Side-chain replacements in a minibinder against a Streptomyces SMP-30/gluconolactonase/LRE-like protein

The target was an SMP-30/gluconolactonase/LRE-like region domain-containing protein from Streptomyces, possibly just one domain of it.

Target sequence: MTGLDVAVRAHAALGEGPTWDTAAQRLIWVDILGSRVHTYDPASGRRTVLATEQHVGAAKPRAGGGLVVNLRDGVGLYGPEGPGGRDFRWLHREPVPGRRGNDAAVAADGSLWAGTMRYDEAPGGGTLSRLAPTARPGRCWTTSPSATASAGAPTDG

The starting 66-residue minibinder: MRRRLRVFKNGELVLDDVVSEEIMLNMINSVMRSGKKPTLRRVKRKKGTKYIITTKDHKHEFEVID

Structure prediction before any mutation:
Amino acid sequence: MTGLDVAVRAHAALGEGPTWDTAAQRLIWVDILGSRVHTYDPASGRRTVLATEQHVGAAKPRAGGGLVVNLRDGVGLYGPEGPGGRDFRWLHREPVPGRRGNDAAVAADGSLWAGTMRYDEAPGGGTLSRLAPTARPGRCWTTSPSATASAGAPTDG
Amino acid sequence: MRRRLRVFKNGELVLDDVVSEEIMLNMINSVMRSGKKPTLRRVKRKKGTKYIITTKDHKHEFEVID
Repeated sequence: MTGLDVAVRAHAALGEGPTWDTAAQRLIWVDILGSRVHTYDPASGRRTVLATEQHVGAAKPRAGGGLVVNLRDGVGLYGPEGPGGRDFRWLHREPVPGRRGNDAAVAADGSLWAGTMRYDEAPGGGTLSRLAPTARPGRCWTTSPSATASAGAPTDG
Repeated sequence: MRRRLRVFKNGELVLDDVVSEEIMLNMINSVMRSGKKPTLRRVKRKKGTKYIITTKDHKHEFEVID
């Protein structure tokens, strides 16, 4: 059994439902083709919407605030909300025509696993990459993936 | 298991989505910890269950739809 094959098959489960942000006590989910990340705080009832510049396959909380997002062209970081909005920077950018980011998950060791798939959903058209955590505060990741494989993403995300 | 959940705060619908039971429990716990003297009531309904959380500051209803 290959870990990469299992990870690809689990792609839909990783990006299907909302994610609970325990530190912020809020729900996070994405509208992929709508390029929106939504949050909901049950205690206050507060809702937020973050419009992303590209289709967004997944959004996960960062320790210390902000989000890591798996966008069309790669993995990006949003900082916490501030007076001028949120800072954005690319962590890893690899645009490929006809391909987008889909599921992502933070593993128990702190690694970020991020997948891609093709818009036409062709088998074997995507990748699965691992970004190792760094020692920097706020749960940051490396800019160079340490494990990349071709993957067939069988489902939309 | 995922279920349709509608959440009302002081009578206003603030969430209508499909969530896992774990997420629903986390949301309920968040509301319970957010106010003073929280109470939780469970009301069985014909097509689901309603959880009513009342604190000094607010009232939340979590309506689980079968």

The site comprised target strand residues including W20, Q25, L27, W29, Y40 and R47, along with P18 and the P42–S44 loop. The binder faced it with its first helix and several strands. Every structure and binding outcome here was computed, with no experimental measurements behind it. Each variant was built on the current lead, initially the starting design.

1. V7->Y and N26->F came together. Binder V7, in strand 1, grazed target Y40, and helical N26 rested on target W20. Binding was expected to decrease sharply relative to the current lead. No reliable pose emerged. Either ring may have crowded the interface, but the two were not tested separately.

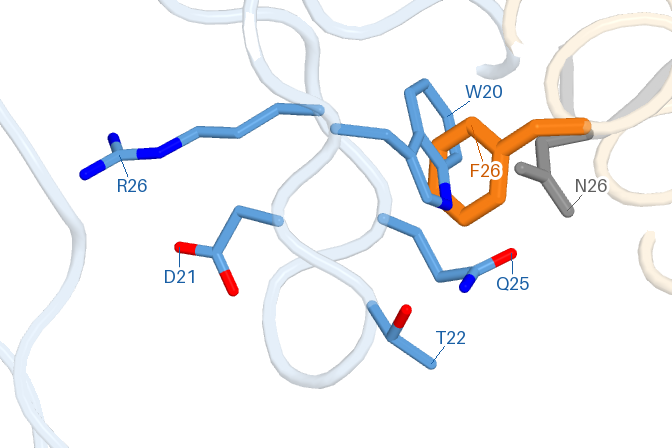
N26->F near target W20 and Q25, with the old side chain gray, the new one orange and target residues blue. Throughout, dashed lines are the polar contacts of just the one model drawn; the description keeps to bonds found in a majority of the models.

2. M27->F changed a helix residue lying against target W20, Y40 and P42. Predicted binding was impaired, and the complex could not be modelled with confidence. A flexible methionine probably fitted among these three rings better than a rigid phenyl group.

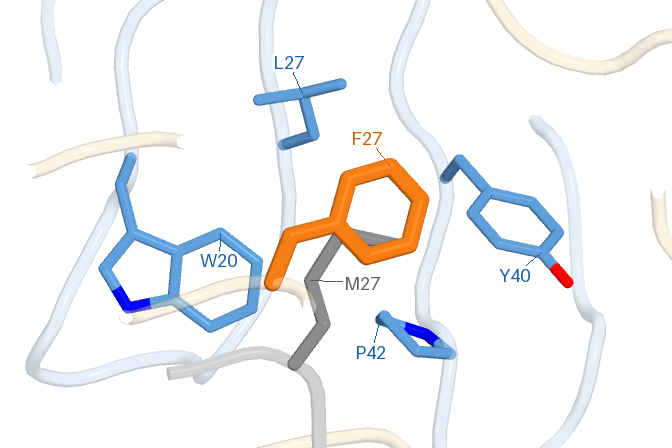
M27->F with target W20, L27, Y40 and P42.

3. D16->E and V64->L altered strands 2 and 5, where neither residue touched the target consistently. The variant was predicted to bind more avidly and became the current lead. The new side chains made no lasting target contacts either, so the contacts did not explain the gain.

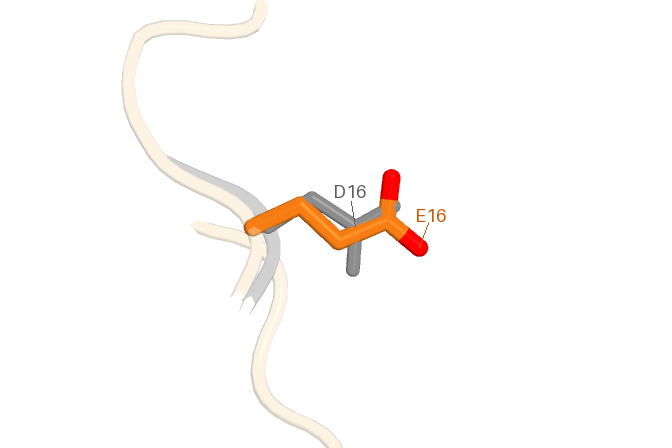
D16->E, with no target residue close enough to be drawn.

4. L15->E replaced a strand 2 leucine that sat against target L27 and Y40. This binder was predicted to engage the target far less tightly, and had no dependable pose. Burying a carboxylate on that hydrophobic patch would likely cost hydration with little in return.

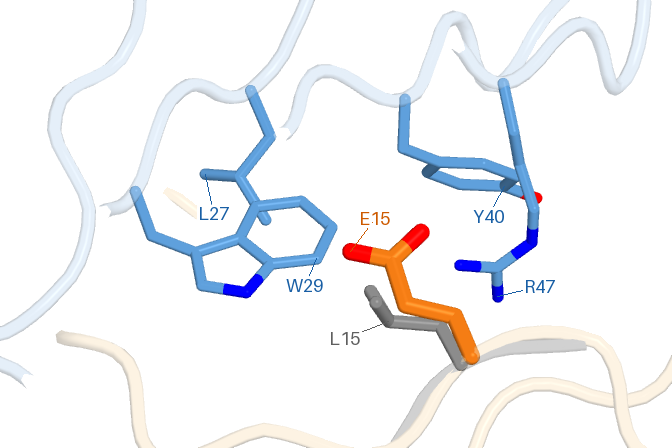
L15->E with target L27, W29, Y40 and R47.

5. S30->N enlarged a helix residue that touched target W20. The computed result was a large loss relative to the current lead. The binder's placement became uncertain, perhaps because the space beside the indole accommodated serine but not a larger amide.

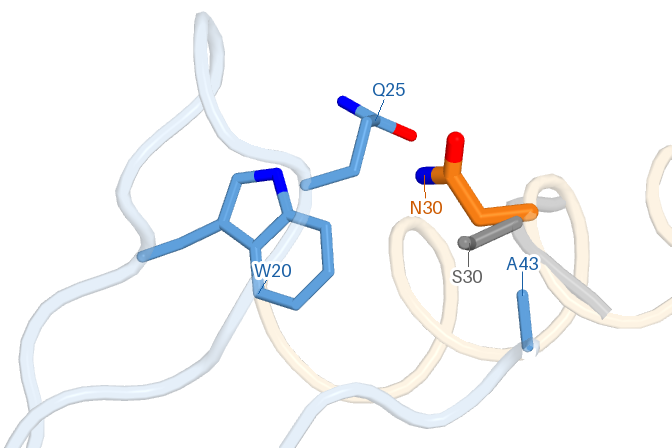
S30->N with target W20, Q25 and A43.

6. R33->V replaced a helix arginine that hydrogen-bonded to target Q25. It was predicted to hinder binding severely, and no convincing pose remained. Valine's side chain cannot make that bond, and its branching is also less favorable in a helix; either could have mattered.

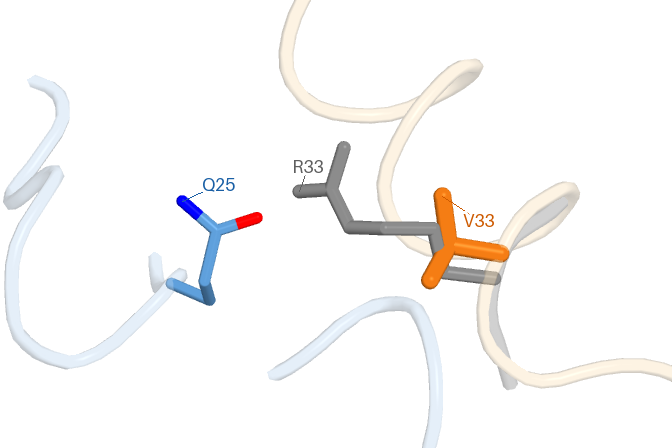
R33->V beside target Q25.

7. H60->F changed a strand 5 histidine that only brushed target P42 in the current lead. Binding was expected to fall steeply, with no trustworthy pose. So light a contact explained little, although histidine had hydrogen-bonded to the P42 backbone in the starting design, which a phenyl ring cannot do.

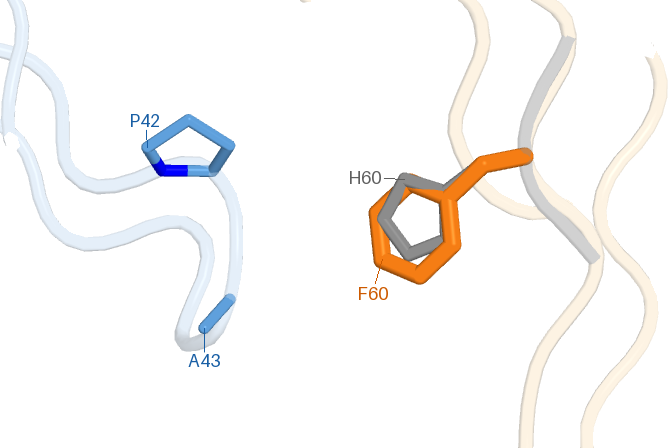
H60->F near target P42 and A43.

8. V14->L altered a strand 2 residue that leaned on target Y40 and made a backbone hydrogen bond to target R47. Modelled binding was impaired. Leucine kept both interactions, and binder H60 gained a hydrogen bond to the target P42 backbone, so the contacts did not account for the loss. Valine's stronger preference for strands may have contributed.

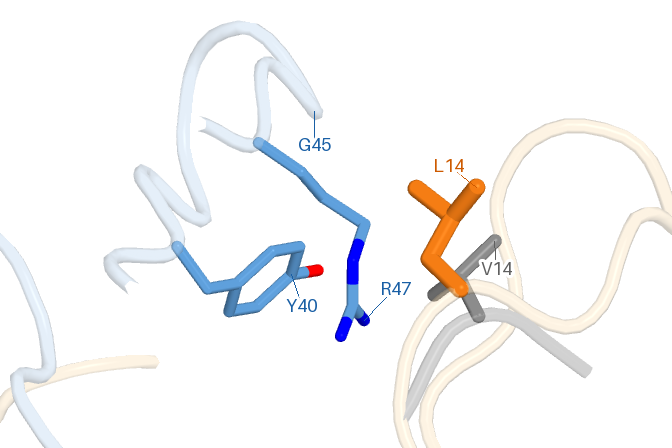
V14->L with target Y40, G45 and R47.

9. V14->Y put an aromatic ring at the same position, next to target Y40 and R47. The variant was predicted to bind much less avidly than the current lead and could not be placed reliably. Together with the leucine result, this suggested limited room here.

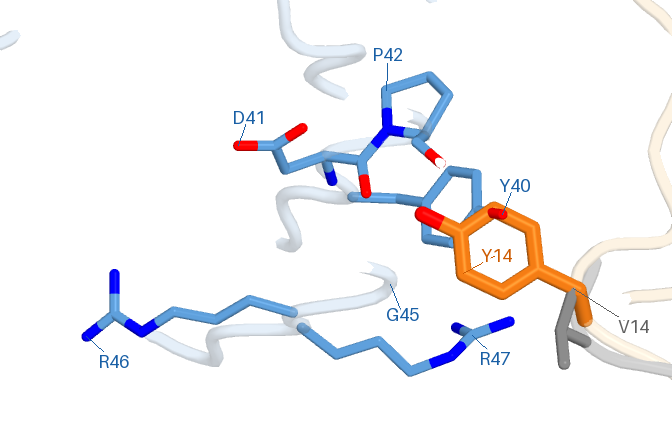
V14->Y with target Y40, P42, G45 and R47.

10. D17->Y was paired with M27->V. Binder D17, in strand 2, skimmed target P18 and W29, while M27 contacted target W20, Y40 and P42. The binder was predicted to engage far less tightly, without a credible pose. Valine may have been too short to stand in for methionine, or tyrosine too bulky.

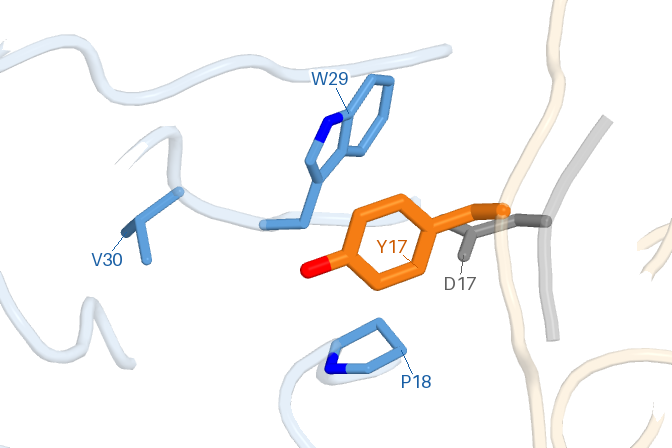
D17->Y near target P18, W29 and V30.

11. R4->Y and N26->L combined a strand 1 position lacking stable target contact with the helix position on target W20. The calculated result was a loss relative to the current lead. The binder adopted another pose, with L26 against target D103, A104, W113 and L128, and Y4 still without a lasting contact. The added hydrophobicity may have favored a competing patch.

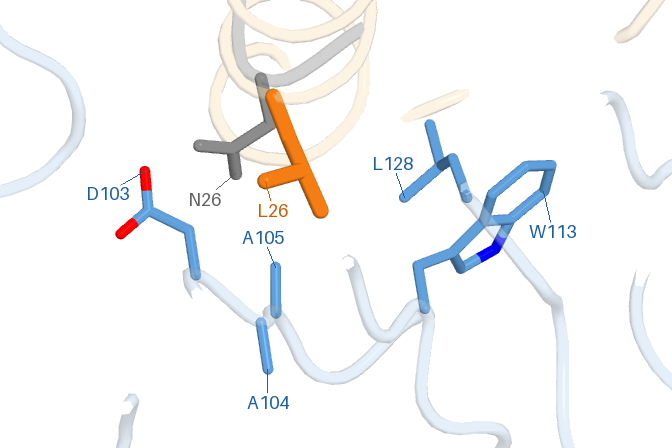
N26->L with target D103, A104, W113 and L128.

12. R33->S and S34->M changed neighboring helix residues, the first hydrogen-bonded to target Q25 and the second touching target A43. The pair was predicted to hinder binding greatly, leaving the pose unresolved. Losing arginine's reach would fit the R33->V result, though methionine might also have crowded the target loop.

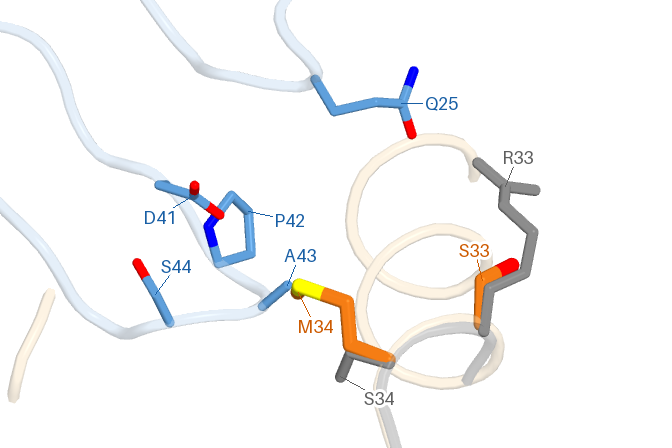
R33->S and S34->M with target Q25, P42, A43 and S44.

13. N26->S accompanied M27->F. Both original residues touched target W20, and M27 also reached Y40 and P42. Binding was expected to stay about level, and the current lead was retained. The pose was different, with S26 on target P18 and F27 on target L27, W29 and Y40. Since M27->F alone had fared worse, the smaller neighbor may have allowed an arrangement that accommodated the ring.

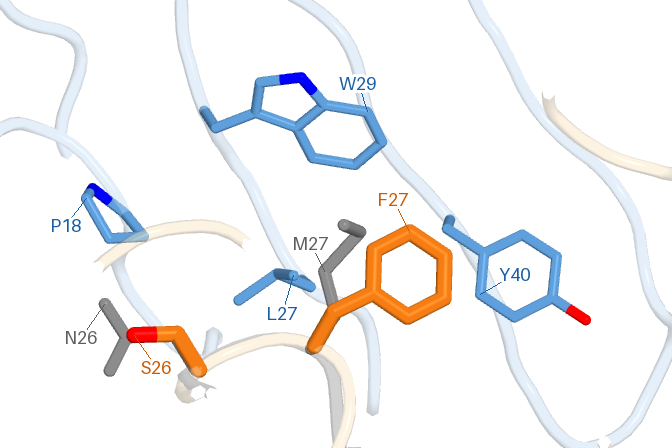
N26->S and M27->F with target P18, L27, W29 and Y40.

14. K9->R replaced a strand 1 lysine that only just reached target S44 in the current lead. Predicted binding was greatly improved, and this variant became the current lead. R9 hydrogen-bonded to the backbones of target P42 and S44 and lay against G45. Its guanidinium group, with several donors, probably bridged the loop's carbonyls better than a single amine could.

The pose also shifted. Binder E12 gained a salt bridge to target R47, binder M27 reached target L27, and binder R2 met target E16. Binder V14 lost its backbone bond to R47, while binder L15 and S34 left target Y40 and A43, respectively.

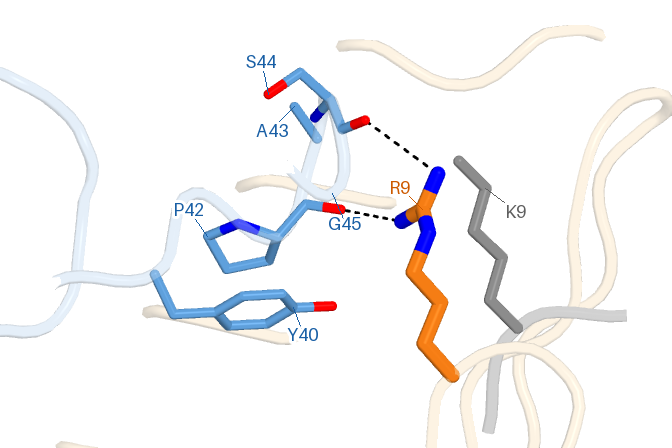
K9->R with target Y40, P42, S44 and G45.

15. N10->D and D17->L changed a loop residue with no persistent target contact and a strand residue now resting on target P18. The variant was expected to bind more avidly and was carried forward as the current lead. D10 made no regular contact, whereas L17 settled against target G15 and W29. Binder V14 gained packing on target R47, while binder R2 lost target E16 and binder H60 lost target Y40 and P42. A nonpolar side chain beside tryptophan was a plausible cause, but neither replacement was isolated.

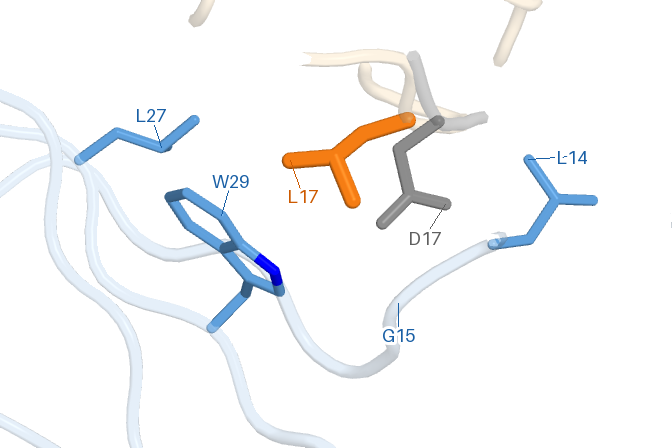
D17->L with target L14, G15, L27 and W29.

16. E12->D shortened the strand 2 side chain that formed the salt bridge with target R47. This binder was predicted to engage about as tightly as the current lead, which stayed in place. D12 had no sustained target contact, and binder V14 traded its packing on R47 for a backbone hydrogen bond. The bridge was apparently dispensable, or that bond compensated.

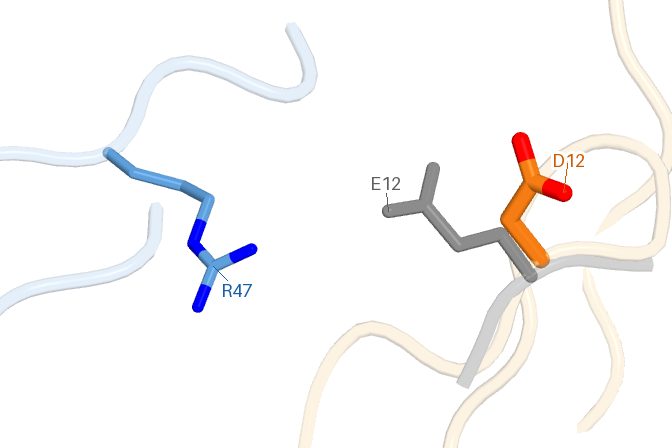
E12->D beside target R47.

17. L17->Y came with I23->K. Binder L17 lay on target G15 and W29, and helical I23 on target P18 and L27. The modelled result was a large loss, with no well-defined pose. Lysine probably brought charge into a hydrophobic contact, and tyrosine may have been oversized, but their effects could not be separated.

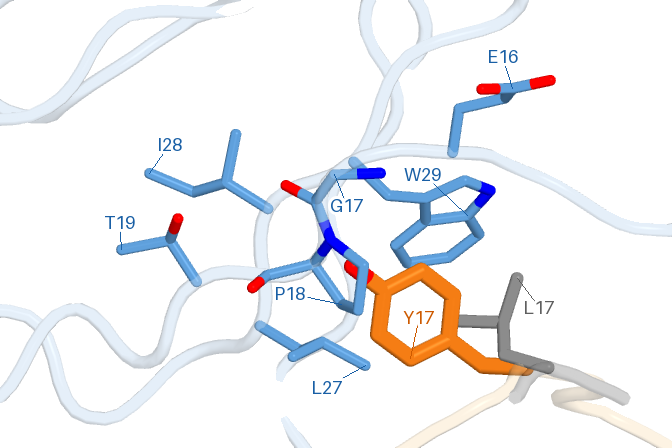
L17->Y with target P18, L27 and W29.

The best design overall was variant 15, carrying K9->R, N10->D, D16->E, D17->L and V64->L. It had a confidently modelled interface and was predicted to bind far better than the starting design.

Final sequence: MRRRLRVFRDGELVLELVVSEEIMLNMINSVMRSGKKPTLRRVKRKKGTKYIITTKDHKHEFELID

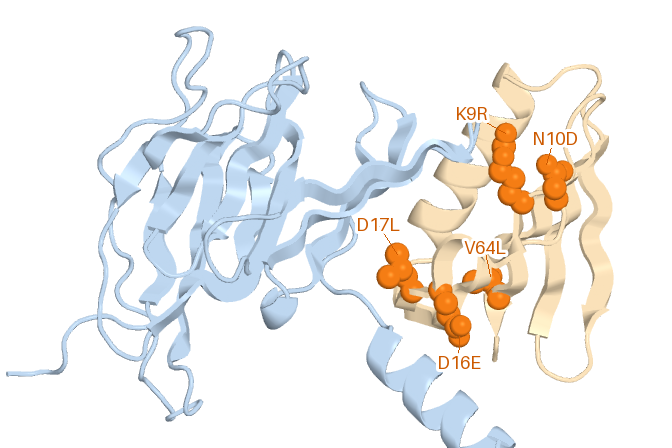
The final complex, with the target pale blue, the binder pale orange and side chains that differ from the start as orange spheres.

For this target, the predictions favored arginine at binder position 9, donating hydrogen bonds to the target P42–S44 backbone, beside a largely aliphatic surface. Binder V14, L15 and L17 covered target Y40 and W29, binder I23 met target P18 and L27, and flexible M27 spanned target W20, L27, Y40 and P42. Small S30 suited the spot beside target W20 and Q25. Binder R33 and H60 looked worth keeping, although neither was among the final contacts, while the E12 salt bridge appeared optional.

The predictions argued against charge at binder position 15, larger residues at 14 or 30, and phenylalanine alone at 27. Less certainly, because these came in pairs, they also disfavored lysine at 23, tyrosine at 17 and large hydrophobic residues at 26.